Mutating a minibinder against a Weeksellaceae glyoxalase-domain protein

The target is a glyoxalase/fosfomycin resistance/dioxygenase domain-containing protein from Weeksellaceae.

Target sequence: MITDIIAKLPMRQKELTSDFYKKLGFTVFGNEFDHYLMLQKDDLQLHFFEFKNLVPDENYGQIYIRTTSIENLYNSFIENKVPIHSNGNLAEKPWGQKEFSILDPDNNLITFGETLN

Starting binder sequence: NPYEELRKGNRPGSIVQIAGTPHFISRDKDGNPVYIEITEEQAAKYAKLDPAEAAKIAAELLAELEQ

Structure prediction before any mutation:
């Protein structure tokens, strides 16, 4: 029986990544390591490994996060001054999801989605 | 891929919204994104520039703010 799946994304600067994801409501969790960051929100974890020589334009790190009440989440990100690219605005998609997307400081793409009814 | 263009959004000369206000993206000396508030009129103008020209203007705006 598998119990969890946890994404690991690259980061260049641990403090910058931590500060960014705190705006999304994540908190630092577990043991502190110099080259690894573990974040928690609700019952979910997201991890980062250090990659100082990462070229952001070559980073294809991405995850999809399912949510409920996506409008409230989107508005909370705006209130917390999370940068929103125009192509990542909250919108209904042809694949049956309402989505918005953000880029973190290392160009990891985080998409939030809720199923349309 | 519908997500491929989204990945270009942090390049210098790109435009993002922060709390509903347009910002131009530059980079500091460490290569991290820096967000420069611009007007809606500037955002419309800069969105039409080729990427290299937009990146140059974003760097010039950052240099002015640091004076």
């Amino acid at each position: 029986m598998i119990t969890d799946i946890i994404a690991k994304l690259p980061m260049r600067q641990k403090e910058l990544t931590s500060d960014f994801y705190k705006k999304l409501g994540f908190t630092v969790f577990g043991n502190e390591f110099d080259h690894y960051l573990m974040l928690q929100k609700d019952d979910l974890q997201l991890h980062f490994f250090e990659f100082k020589n990462l070229v952001p334009d070559e980073n294809y790190g991405q995850i999809y996060i399912r949510t409920t009440s996506i409008e409230n989440l989107y508005n909370s990100f705006i209130e917390n001054k999370v940068p929103i690219h125009s192509n990542g605005n909250l919108a209904e998609k042809p694949w049956g999801q309402k989505e918005f997307s953000i880029l973190d400081p290392d160009n990891n793409l985080i998409t939030f989605g809720e199923t349309l009814n | 891929n519908p997500y491929e263009e989204l990945r270009k959004g942090n390049r210098p000369g790109s435009i993002v919204q922060i709390a509903g206000t347009p910002h131009f993206i530059s980079r500091d000396k460490d290569g991290n994104p820096v967000y420069i508030e611009i007007t809606e009129e500037q955002a419309a103008k800069y969105a039409k520039l080729d990427p290299a020209e937009a990146a140059k203007i974003a760097a010039e705006l950052l240099a002015e703010l640091e004076q």

All structures here are computer models, and every effect on binding is predicted from them rather than measured.

The starting binder is the first template, and G9S makes it a much poorer predicted binder. Gly9, in the binder's first helix, only brushes target His85 and Leu103. Serine adds a hydrogen bond to His85, but binder Arg7 and Asn10 lose backbone-mediated bonds to target Asn107 and Asp104, respectively. Even a small side chain here may shift how the helix sits.

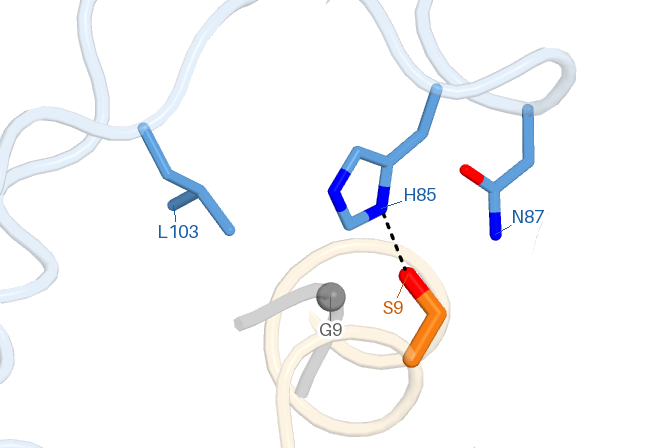
G9S is shown near target His85, Asn87 and Leu103, with the old residue gray, the new one orange and target residues blue. In every panel, a dashed line is a polar contact in that particular model; some don't hold up in repeat predictions, and the text doesn't count them.

With A19I/D30H, the design is far less likely to bind, by the model. The original loop residues, Ala19 and Asp30, graze target Ile78 and Gln13, respectively. Both replacements are bulkier and might crowd these edges, but the variant cannot be placed reliably, and neither mutation can be singled out.

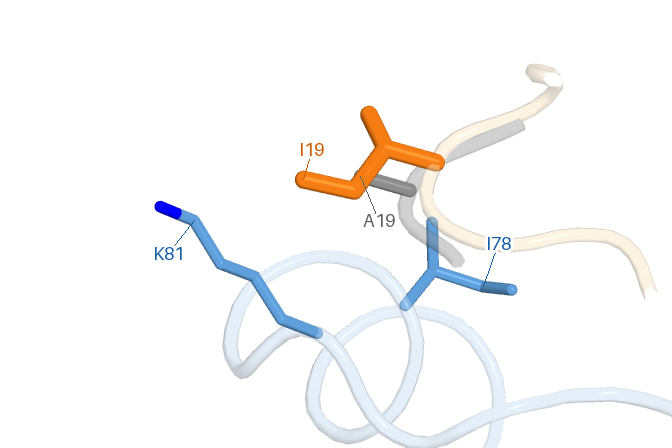
A19I is shown near target Ile78 and Lys81.

P2M/V16R gives a much poorer predicted binder. In the template, Pro2 rests against target Trp95, while Val16, on the first strand, meets target Pro83, Ile84 and His85. The variant's placement is uncertain. Trading compact nonpolar residues for long, flexible ones, one of them charged, could spoil either fit.

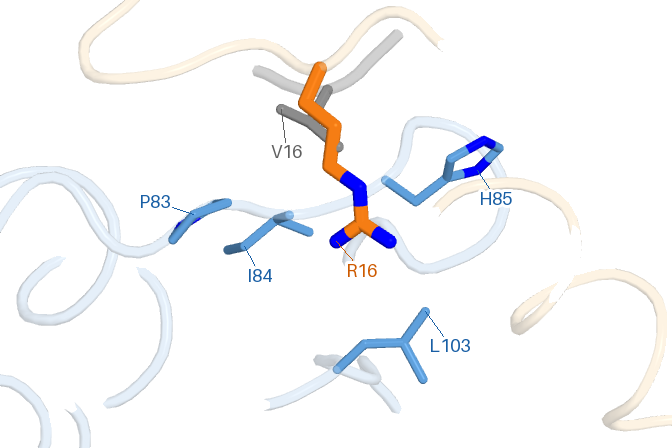
V16R appears beside target Pro83, Ile84, His85 and Leu103.

I18F leaves the design far less likely to bind, by the model. Binder Ile18 lies on the first strand against target Lys81 and Pro83, and with phenylalanine no dependable arrangement emerges. Both side chains are hydrophobic, so the ring's size or shape is the likelier problem.

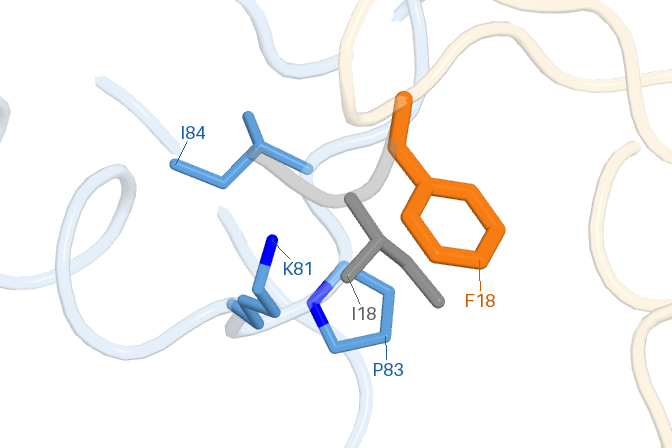
I18F is drawn with target Lys81, Pro83 and Ile84.

The N10F variant is a poorer predicted binder. Asn10, on the binder's first helix, touches target Leu103 and hydrogen-bonds to Asn107 and the Asp104 backbone. Phenylalanine spreads across target Pro83, His85 and Leu103 but cannot form those bonds, and binder Arg7 loses its backbone bond to Asn107. The added packing apparently does not compensate.

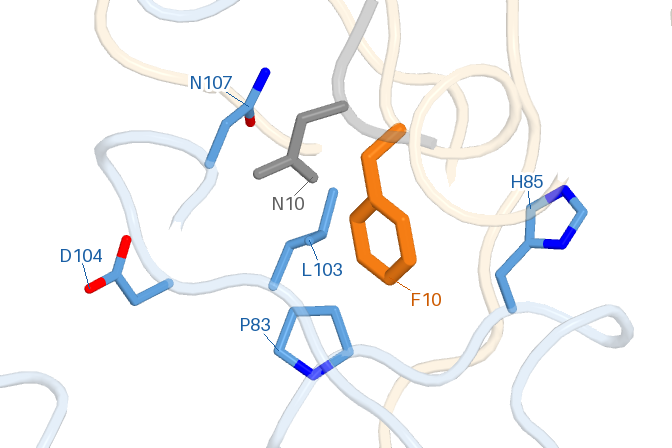
N10F is shown among target Pro83, His85, Leu103, Asp104 and Asn107.

By the model, R7K/R11H is less likely to bind. Lysine keeps binder Arg7's hydrogen bonds to the target backbone at Asn59, Gly61 and Asn107, but loses contact with Tyr60 and the bond from its own backbone to Asn107. Binder His11 bonds to target Asp57, which Arg11 only skimmed. Arginine's flat guanidinium group may offer more than charge at position 7, though the mutations are not separated.

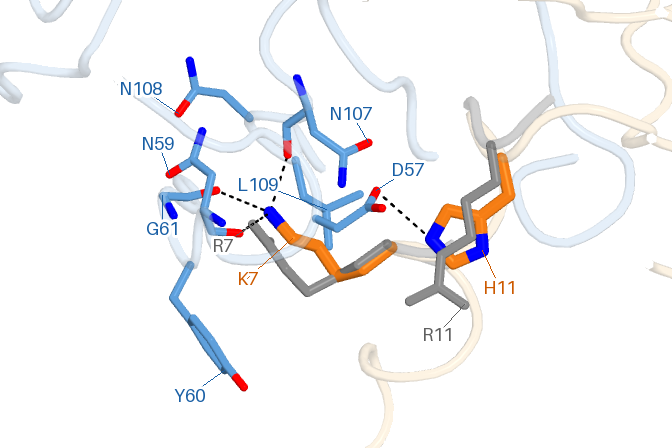
R7K/R11H is drawn with target residues including Asp57, Asn59, Tyr60 and Asn107.

R7S/I18V also yields a poorer predicted binder. Serine is too short to reproduce binder Arg7's hydrogen-bond network and makes only glancing contact with target Leu103 and Asn107. Binder Val18 still meets target Lys81 and Pro83. The contacts point toward position 7 without clearing the valine.

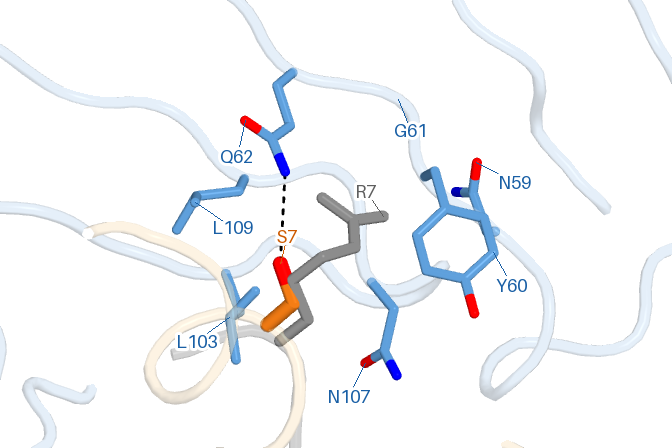
R7S appears with target residues including Asn59, Tyr60, Gly61 and Asn107.

I25V/I57V makes binding less likely, by the model. Neither position, on the binder's second strand and third helix respectively, holds a steady target contact before or after. Elsewhere, binder Pro2 leaves target Trp95, and binder Leu6 trades target Leu109 for His85 and Leu103. Smaller side chains may alter the binder's internal packing and so move the interface indirectly.

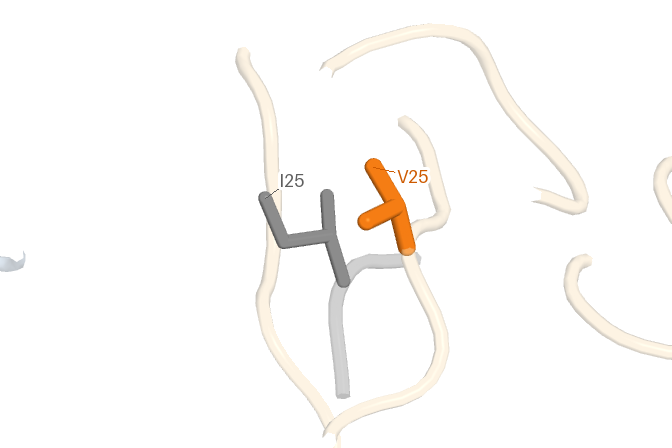
I25V is shown with no target residue close enough to draw.

Combining R11T/N32Q produces a much poorer predicted binder. Threonine gives up binder Arg11's faint contact with target Asp57. On the third strand, Gln32 stays against target Leu16 but loses Asn32's hydrogen bond to target Gln13, perhaps because its amide sits farther out. Binder Arg7's backbone bond to target Asn107 also goes, and either mutation could be responsible.

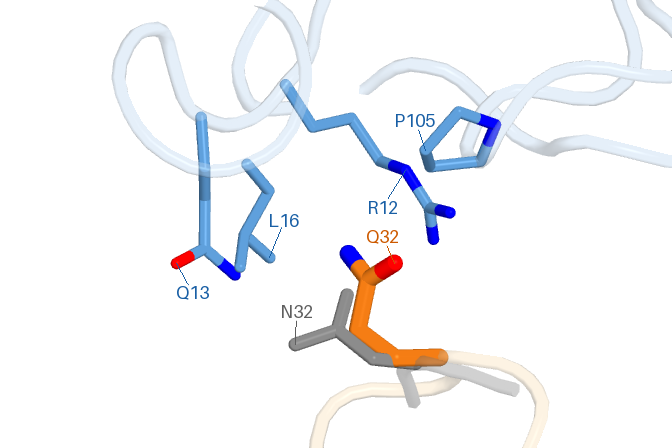
N32Q is shown near target Arg12, Gln13, Leu16 and Pro105.

L6F/N10L is far less likely to bind, by the model. Binder Leu6 normally nestles among target Asn87, Ser101 and Leu109, a helical turn from the hydrogen-bonding Asn10. The variant has no trustworthy placement, so crowding by the ring and loss of the amide's bonds remain only plausible explanations.

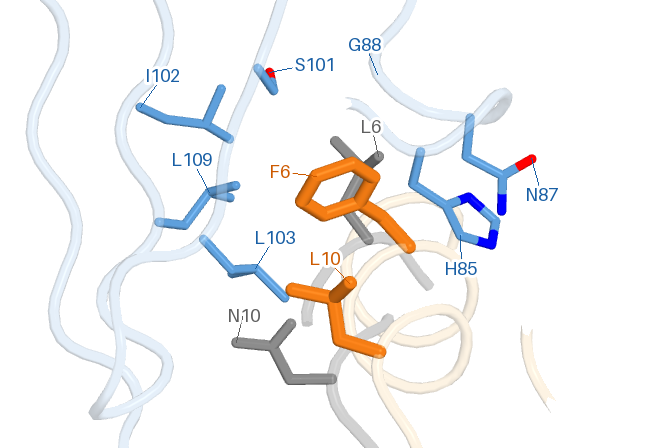
L6F/N10L is drawn with target residues including Asn87, Ser101, Leu103 and Leu109.

S14Y results in a much poorer predicted binder. Ser14, on the binder's first strand, sits just within reach of target His85. With tyrosine the model finds no convincing complex, suggesting that a lightly touching position need not have room for a ring.

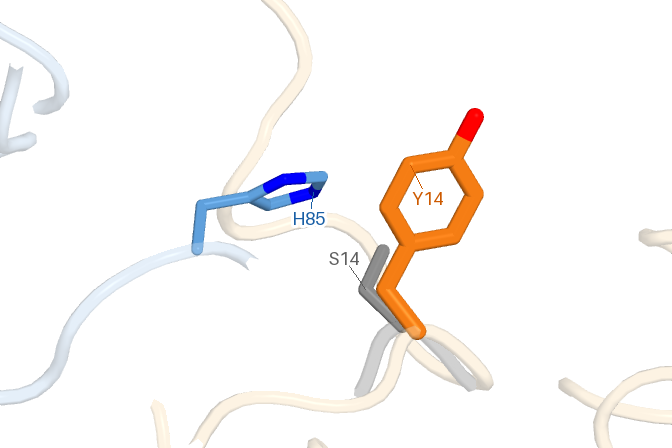
S14Y appears beside target His85.

G31N makes the design more likely to bind, by the model. Gly31, on the binder's third strand, scarcely reaches target Arg12. Asn31 hydrogen-bonds to Arg12 through its backbone and leans against target Pro56. Glycine has the same backbone groups, so the new side chain probably helps by positioning this segment as well as adding contact. This variant becomes the template.

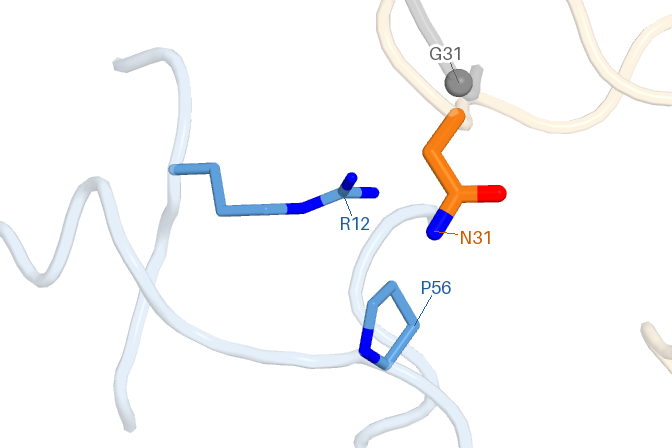
G31N is shown with target Arg12 and Pro56.

Adding P2W/R11Y to the new template gives a much poorer predicted binder. Large aromatics replace loop residues that lay against target Trp95 and brushed target Asp57. Losing proline's rigidity or arginine's charge might matter, but the variant's position is too uncertain for contacts to explain the result.

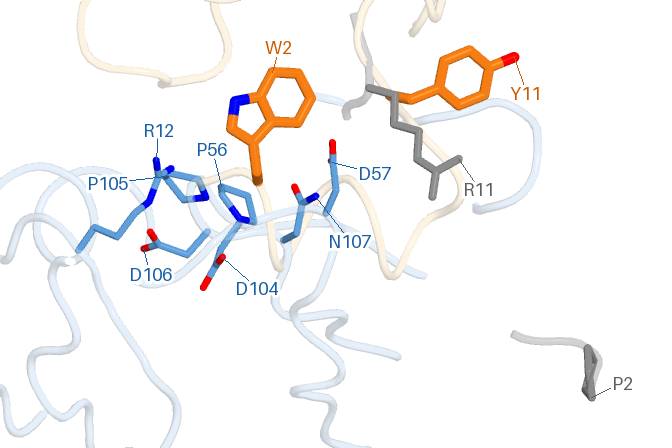
P2W/R11Y is laid onto the earlier design's pose, with target residues including Arg12, Pro56, Asp57 and Asn107.

Q17W/I25Y is, by the model, far less likely to bind. Binder Trp17 preserves Gln17's backbone pairing with target Ile84 and adds a hydrogen bond to target Ser86. Binder Tyr25 loses Ile25's marginal contact with target His85. These changes do not explain so large a setback, although the added bulk could strain the binder itself.

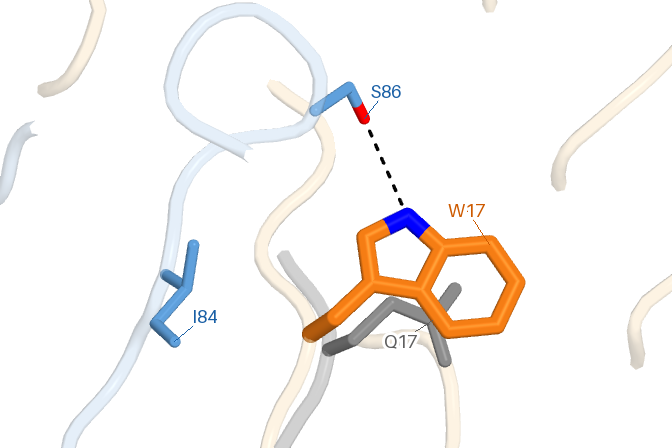
Q17W is drawn beside target Ile84 and Ser86.

V16A/K45E is a better predicted binder. Binder Ala16 keeps Val16's contact with target His85 but releases Pro83. Binder Asn10 now touches His85 and Tyr35 hydrogen-bonds to it, while Gly9's backbone bond to His85 and Asn10's bond to target Asp104 are among the losses. The smaller side chain may let its neighbors settle around the histidine. Position 45, on the second helix, has no lasting target contact either way, but its charge reversal could contribute. Both mutations join G31N in the template.

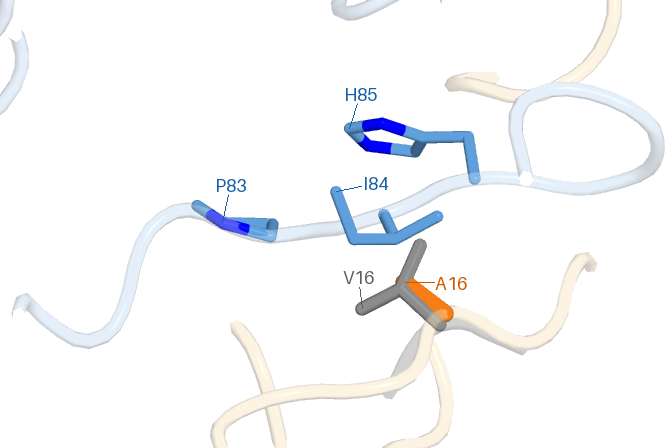
V16A is shown near target Pro83, Ile84 and His85.

With Y35H, binding becomes far less likely, by the model. Tyr35, on the binder's third strand, lies against target Pro83 and His85 and hydrogen-bonds to the latter. Histidine retains only the Pro83 contact. Tyrosine's longer reach and hydroxyl seem to matter more than contacts gained elsewhere with target Pro105 and Asn107.

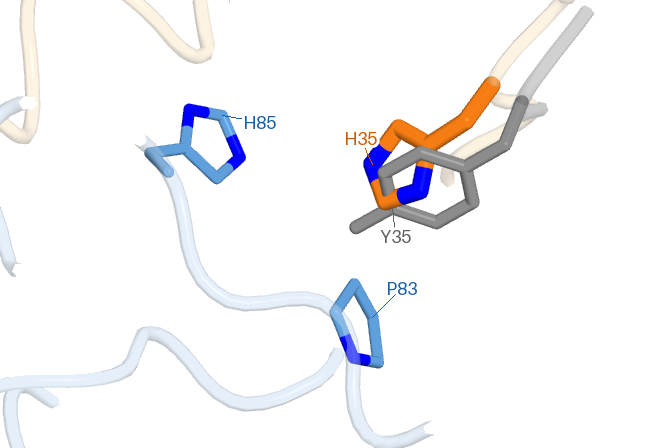
Y35H appears with target Pro83 and His85.

The L6A/I25R variant is a much poorer predicted binder. Binder Ala6 keeps contact with target Leu109 but lacks leucine's reach to Asn87 and Ser101. Binder Arg25 engages target His85 and bonds to Asn107, where isoleucine only grazed His85, while binder Asn10 loses target His85 and Leu103. A gap under the helix, an intruding arginine or both could be at work.

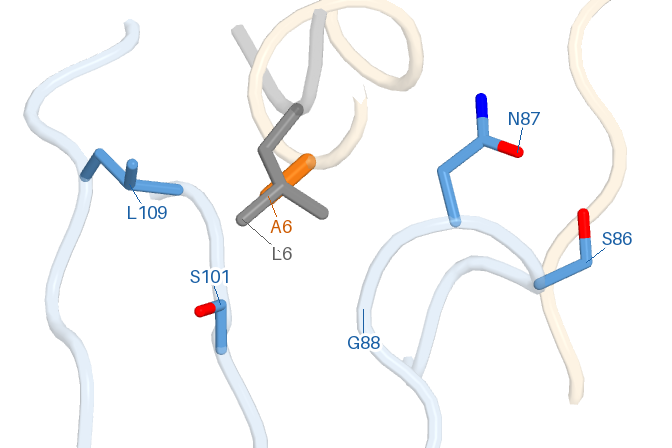
L6A is drawn with target residues including Asn87, Ser101 and Leu109.

I18T/A19G is less likely to bind, by the model. Binder Thr18 holds on to target Lys81 but loses Ile18's contact with Pro83, while Gly19, like alanine, skims target Ile78 and Lys81. Reduced nonpolar contact or a looser loop may outweigh a new salt bridge between binder Arg11 and target Asp57.

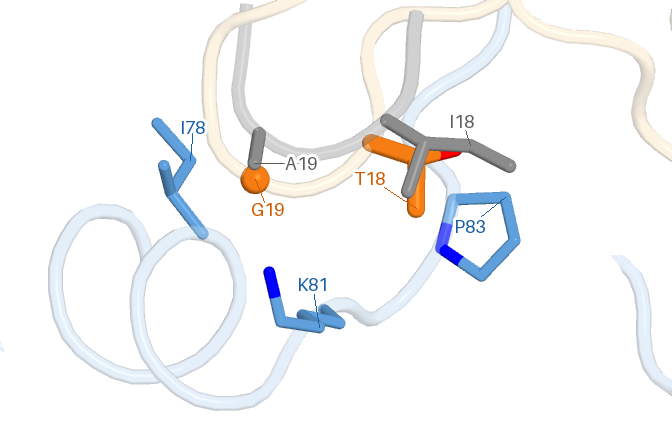
I18T/A19G is shown near target Ile78, Lys81 and Pro83.

The best design overall carries V16A/G31N/K45E and is a much better predicted binder than the start, with a confidently modeled interface.

Final binder sequence: NPYEELRKGNRPGSIAQIAGTPHFISRDKDNNPVYIEITEEQAAEYAKLDPAEAAKIAAELLAELEQ

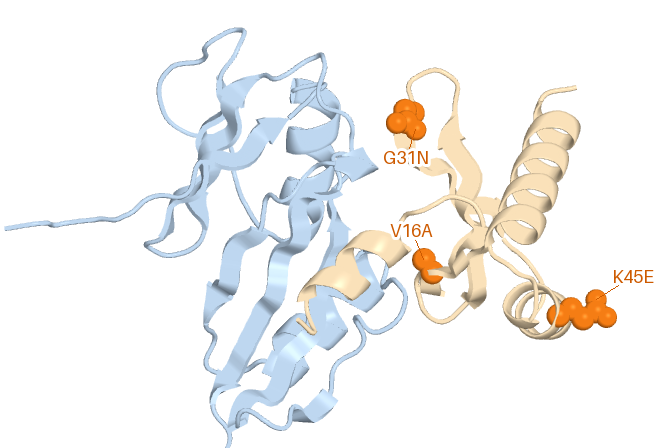
The final complex is shown with the target pale blue, the binder pale orange and side chains that differ from the start as orange spheres.

For this target, the predictions favor a first helix that combines fitted packing with hydrogen bonds. Binder Tyr3 bonds to target Glu99, a medium-sized hydrophobic Leu6 fits among target Asn87, Ser101 and Leu109, and a long Arg7 reaches target Asn59 and Tyr60. Glycine is preferred over serine at position 9, and asparagine over phenylalanine at 10. Just before the helix, Pro2 covers target Trp95.

On the binder's strands, the predictions favor small residues at 14 and 16 beside target His85, backbone pairing from 17 to target Ile84, and isoleucine at 18 against target Lys81 and Pro83. Tyr35 supplies both a ring and a hydrogen bond for target His85, while Asn31 and Asn32 engage the patch around target Arg12.

The changes to avoid, by the model, are aromatic rings at 10, 14 or 18 and a shorter side chain at 35. Paired mutations also argue, less directly, against replacing binder Leu6, Arg7 or Ile25. A new hydrogen bond is no guarantee of better predicted binding, so judge it alongside what the rest of the interface loses.